# Substitutions in a minibinder for a Bacteroidota NUDIX domain-containing protein

The target was a NUDIX domain-containing protein from Bacteroidota.

Target sequence: MRKIFNNTAQLILKPSQSKKHTIPQLQRIVQQFFSKKQDAIVMHHNIDEAWHVVQAECIPVIAAGGLIKRHSTYLFIYRNGFWDLPKGKHDAGERIFETAIRECSEECALSASKLKILKPLDCTYHLYSLKKRPVLKTTFWFIMHYSGKTNGKPQISEGITKVKWFTKTQIKARLHEMYPSVQELLKAFVL

Starting binder sequence: MNIKGWSREDLKILEKQLKERIDALVAIIIDYLKYGNPGNIESYEKQFKEAMELLAETRSLLA

All structures and binding effects described here were predicted by computation, not measured at the bench.

## The binder's helices and the target's Arg95 loop

The first variant was Arg21→Leu + Asp31→Ser + Gln47→Ile + Glu50→Lys. In helix 1, Arg21 lay against the target's Ile96 and Phe140, while Asp31 touched its Pro60 and paired with its Arg133. In helix 2, Gln47 hydrogen-bonded to the target's Glu94 backbone, and Glu50 grazed its Arg95. Upon these substitutions, the complex was predicted to form far less readily. No reliable pose emerged, so the cause was uncertain.

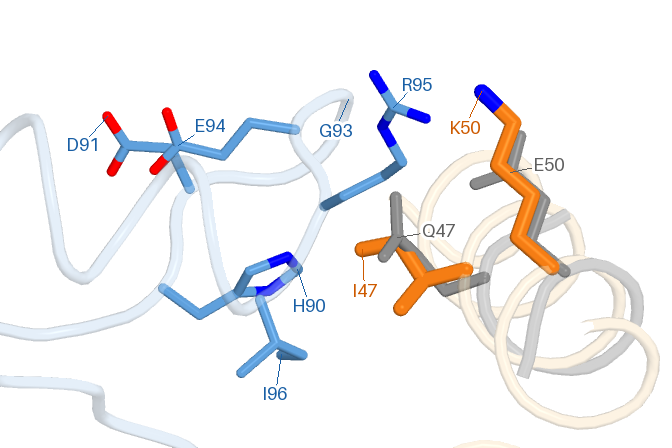
Gln47→Ile + Glu50→Lys overlaid on the earlier pose, with old side chains gray, new ones orange and target residues, including Glu94 and Arg95, blue. The close-ups each come from a single predicted structure, whose polar contacts are dashed; a bond that most other predictions lack is treated as absent in the text.

Gln47→Met + Glu50→Arg altered only the helix 2 pair facing the target's Glu94 and Arg95. In silico, affinity fell far below that of the starting design, again without a dependable pose. Both variants had removed a hydrogen-bonding group and put positive charge near the target's arginine, and either could have been costly.

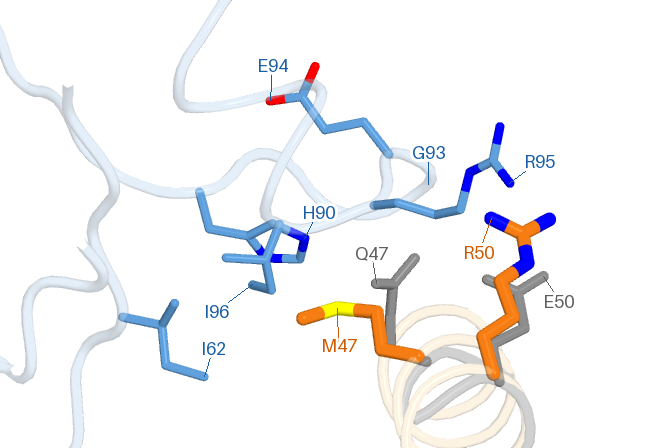
Gln47→Met + Glu50→Arg overlaid on the earlier pose, near the target's Glu94 and Arg95.

## Helix 1 and the target's strands

Gln17→Tyr + Ile28→Tyr introduced aromatic rings into helix 1. Gln17 had hydrogen-bonded to the backbone of the target's Leu121 and Trp141 and touched its Phe140 and Phe142; Ile28 had covered its Pro60 and Ile62. For this pair, predicted binding was much lower, and the binder found no settled placement. Tyrosine probably could not reproduce the glutamine's backbone bonds, and either ring may have been too bulky.

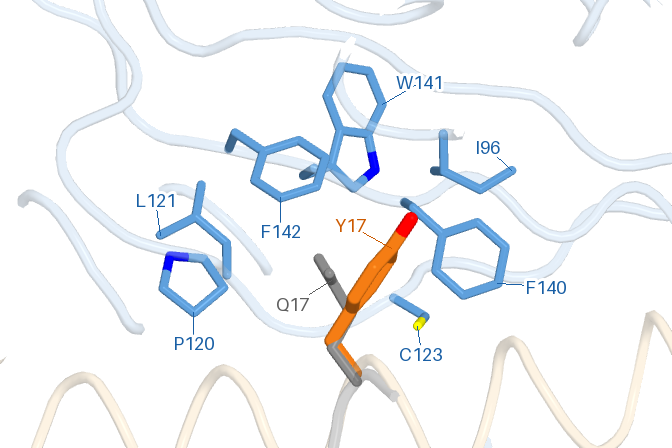
Gln17→Tyr overlaid on the earlier pose, among the target's Leu121, Phe140, Trp141 and Phe142.

Leu14→Thr replaced a binder residue resting on the target's Pro120. Upon this substitution, the modelled complex formed much less readily and had no trustworthy pose. So modest a contact hardly explained the loss, although β-branched threonine may have suited the helix poorly.

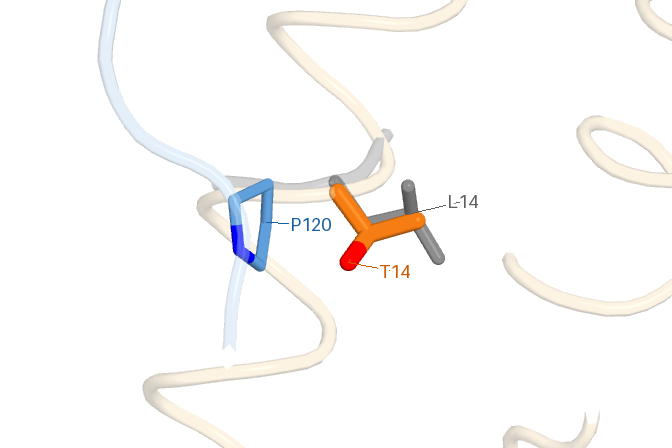
Leu14→Thr overlaid on the earlier pose, beside the target's Pro120.

Asp31→Tyr changed the residue that touched the target's Pro60 and formed a salt bridge with its Arg133. In silico, affinity improved, and this variant became the working design. Tyr31 lay across the target's Ile59 and Pro60, while the salt bridge and the binder's Tyr35 contact with Arg133 disappeared. Covering nonpolar surface was apparently worth more here than the charge pair.

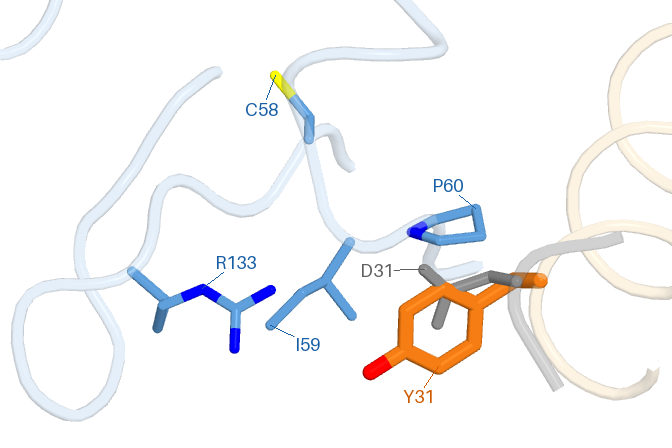
Asp31→Tyr with the target's Ile59, Pro60 and Arg133.

Next came Glu20→Asp + Arg21→Glu. Glu20 had paired with the target's Arg2, hydrogen-bonded to its Tyr125 and touched its Cys123; Arg21 had rested on its Ile96 and Phe140. For these substitutions, computed binding was higher, and both were carried forward. Asp20 kept the polar bonds and reached the target's Phe140, while Glu21 retained the nonpolar contacts and added a salt bridge to its Arg95. The charge reversal plausibly helped, but was not tested alone. The gain came even though the binder's Asp23 lost its hydrogen bonds to the target's Trp51 and Gln55.

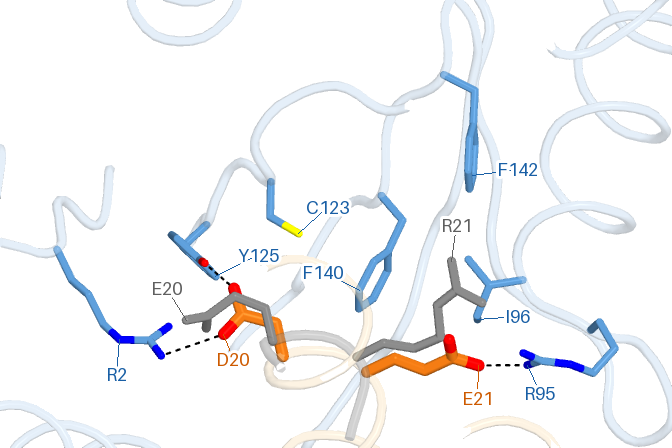
Glu20→Asp + Arg21→Glu near the target's Arg2, Arg95, Tyr125 and Phe140.

## Contacts spanning both helices

Leu14→Ile + Gln17→Leu + Glu21→Arg + Tyr44→Thr altered residues that, respectively, brushed the target's Pro120, bonded to its backbone, paired with its Arg95 and touched its Ala92. Upon these changes, the complex was expected to form far less readily than with the working design. No credible pose remained. Leucine's inability to make the backbone hydrogen bonds was a likely contributor, alongside the loss of the acid facing the target's Arg95.

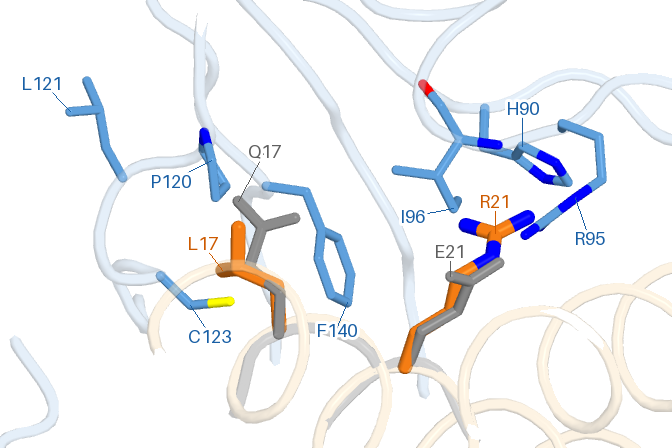
Gln17→Leu + Glu21→Arg overlaid on the earlier pose, near the target's Arg95, Leu121 and Phe140.

In Asp23→Ser + Tyr31→Ile + Tyr44→Val + Gln47→Glu, the aspartate had only skimmed the target. The tyrosines had touched its Ile59, Pro60 and Ala92, and the glutamine had by then hydrogen-bonded to its His90. In silico, affinity was on par with the working design, which was retained. Ile31 still met the target's Pro60, Val44 made no lasting contact, and Glu47 bonded to the target's His90 and Gly93 backbone. These positions seemed tolerant, although gains and losses may have cancelled.

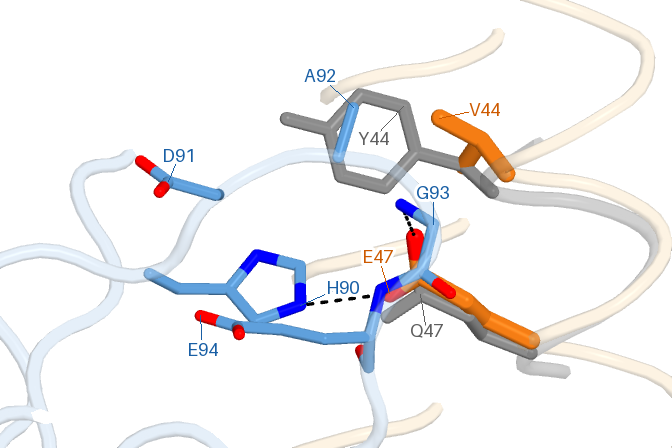
Gln47→Glu + Tyr44→Val beside the target's His90, Ala92 and Gly93.

Leu14→Glu + Gln17→Ala + Glu21→Val + Leu25→Ile revisited the binder residues at the target's Pro120, Leu121 and Trp141 backbone, and Arg95, together with a leucine against its Ile62. For this variant, predicted binding was lower. Ala17 touched only the target's Pro120, Val21 kept the nonpolar contacts without the salt bridge, and Glu14 and Ile25 made only glancing contact. The missing backbone bonds and charge pair offered the likeliest explanation.

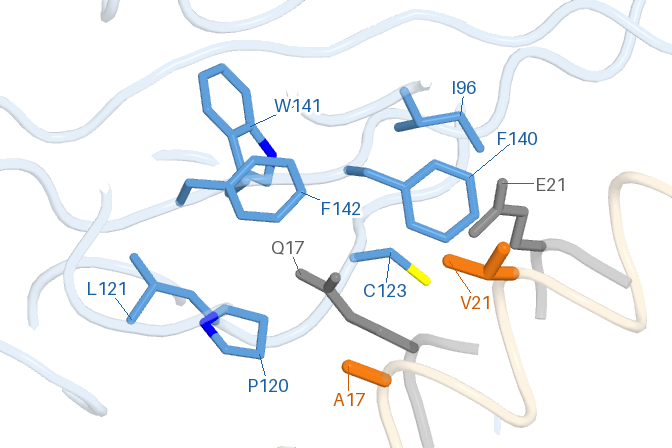
Gln17→Ala + Glu21→Val near the target's Ile96, Pro120, Phe140 and Trp141.

## The middle of helix 1 and the target's Ile62

Asp10→Glu + Asp20→Glu + Ala24→Asp + Tyr31→Trp enlarged residues facing, in order, the target's Lys119, Arg2 and Tyr125, Ile62, and Ile59 and Pro60. Upon these substitutions, the modelled complex formed far less readily. Glu10, Glu20 and Trp31 largely preserved their contacts, while Asp24 hydrogen-bonded to the target's Gln55 and Thr138. Those bonds may not have repaid the cost of burying a charge against its Ile62.

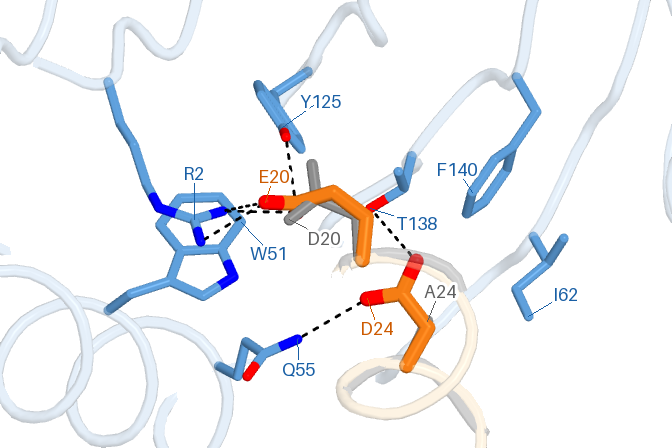
Asp20→Glu + Ala24→Asp with the target's Arg2, Gln55, Ile62 and Thr138.

Glu21→Pro + Ile28→Pro replaced the partner of the target's Arg95 and the residue covering its Pro60 and Ile62. In silico, affinity declined sharply relative to the working design. The binder shifted, the salt bridge vanished, and Pro28 reached only the target's Pro60. Proline lacks the backbone NH needed within a helix, so helix 1 was probably distorted.

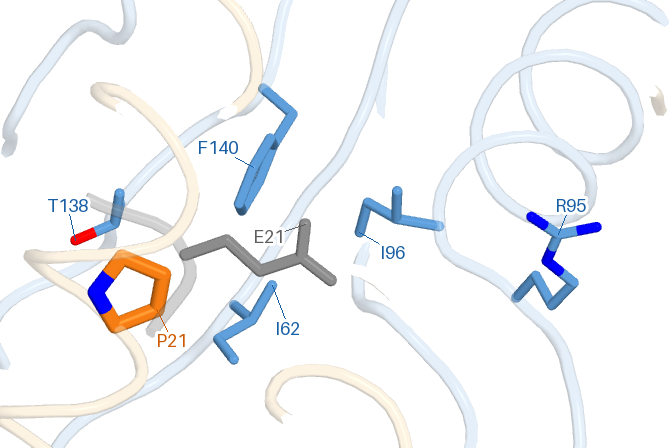
Glu21→Pro near the target's Ile62, Arg95 and Phe140.

In Ala24→Val + Leu25→Val + Glu42→Pro + Leu54→Met, the first two residues had rested on the target's Ile62, Glu42 had no stable contact, and Leu54 grazed its Arg95. For this combination, computed binding was higher, and it became the working design. Val24 reached the target's Phe140 as well as Ile62, whereas Val25 and Met54 scarcely touched the target and Pro42 stayed clear. The binder's Gln47 lost its bond to the target's His90. Fuller nonpolar packing at position 24 was a plausible, though not isolated, source of the gain.

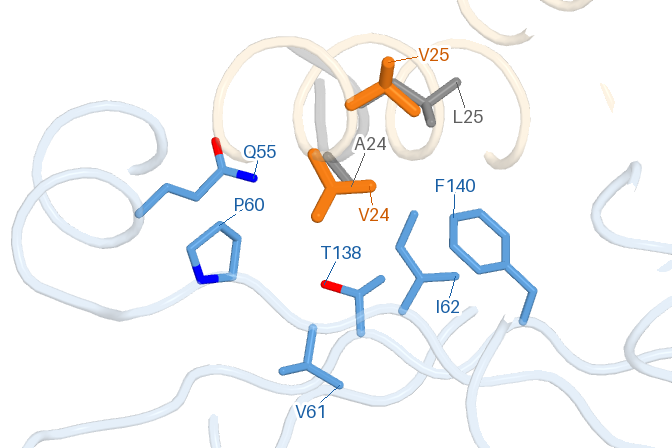
Ala24→Val + Leu25→Val beside the target's Ile62 and Phe140.

Val24→Glu + Ser43→Asp placed acids where the binder met the target's Ile62 and Phe140 and its Ala92, respectively. Upon these substitutions, the complex was predicted to form less readily. Glu24 bonded to the target's Gln55 and Thr138 but lost its Phe140, while Asp43 touched its Ala92 and Gly93. As with Asp24, a charge seemed ill suited to this largely nonpolar site.

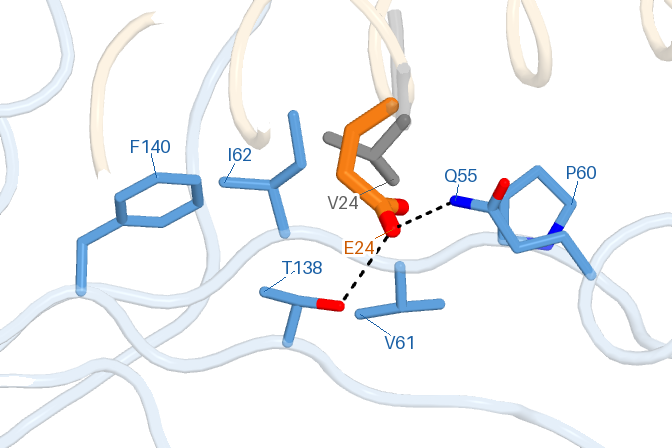
Val24→Glu among the target's Gln55, Ile62, Thr138 and Phe140.

## The binder's N-terminal loop and helix 2

Trp6→Asn + Asp10→Met + Glu50→Val + Ala51→Asp altered both flanks of the interface. Trp6 had lain along the target's Ile117 to Pro120 and Asp10 against its Lys119; Glu50 now paired with its Arg95, which Ala51 brushed. In silico, affinity declined relative to the working design. Met10 and Val50 stayed in contact and Asp51 took over the salt bridge, but Asn6 held nothing, and the binder's Gln17 lost its bond to the target's Leu121. Removing the broad tryptophan ring probably loosened this end.

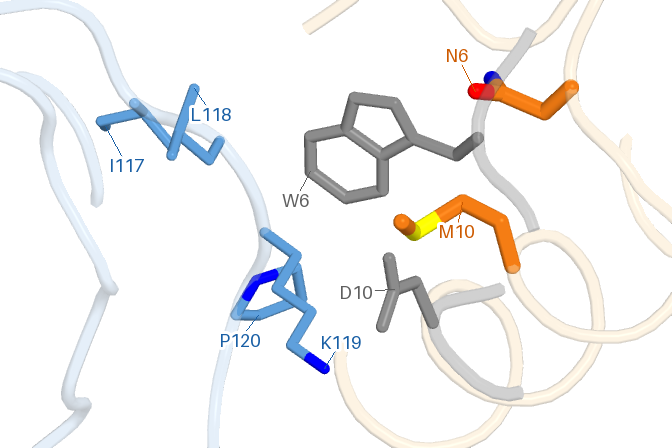
Trp6→Asn + Asp10→Met along the target's Ile117, Leu118, Lys119 and Pro120.

Ser43→Ala removed a hydroxyl from a binder residue touching the target's Ala92. For this substitution, predicted binding was steady, and the working design was kept. Alanine made the same contact, suggesting that the hydroxyl contributed little.

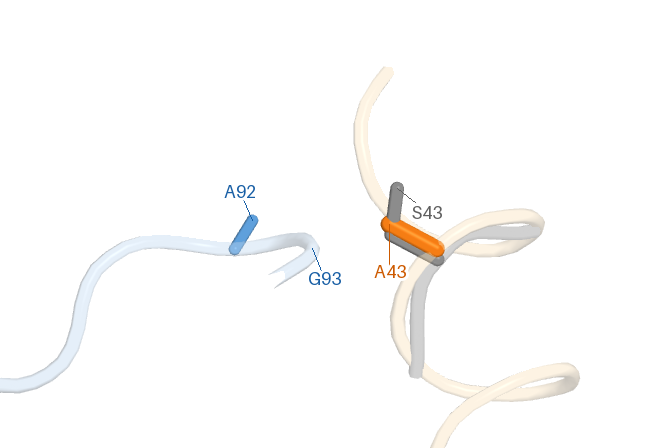
Ser43→Ala beside the target's Ala92 and Gly93.

## The interface as a whole

The best design carried Glu20→Asp + Arg21→Glu + Ala24→Val + Leu25→Val + Asp31→Tyr + Glu42→Pro + Leu54→Met. It was predicted to bind far better than the starting design, with a confidently modelled interface.

Final binder sequence: MNIKGWSREDLKILEKQLKDEIDVVVAIIIYYLKYGNPGNIPSYEKQFKEAMEMLAETRSLLA

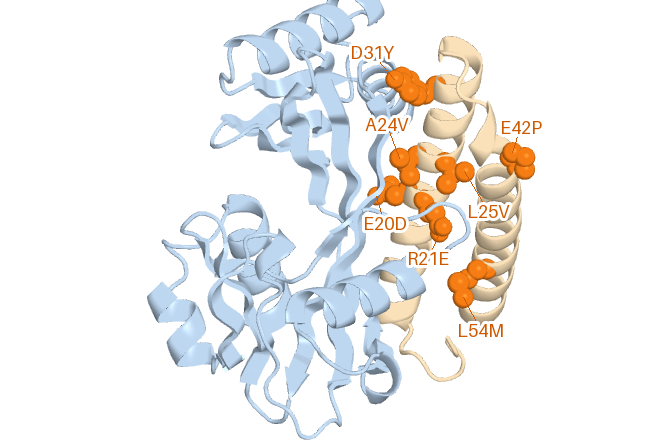
The final complex, with the target pale blue, the binder pale orange and side chains that differ from the start as orange spheres.

The predictions favored an unbroken helix 1 with Gln17 bonded to the target's Leu121 and Trp141 backbone, Leu14 retained, and Trp6 lying along the target's Ile117 to Pro120. They also favored nonpolar cover for the target's Ile59, Pro60, Ile62 and Phe140: compact valine at binder position 24, isoleucine at 28 and tyrosine at 31. Acids suited binder position 20, facing the target's Arg2, and positions 21 and 50, facing its Arg95. Binder positions 23, 43 and 44 appeared more permissive.

Judged mostly from combined substitutions, the changes to avoid were replacing Gln17 or Trp6, β-branching at 14, an acid at 24, proline within helix 1, and a basic residue at 50 together with a nonpolar one at 47. Extra hydrogen bonds to the target's Gln55 did not by themselves signal stronger predicted binding.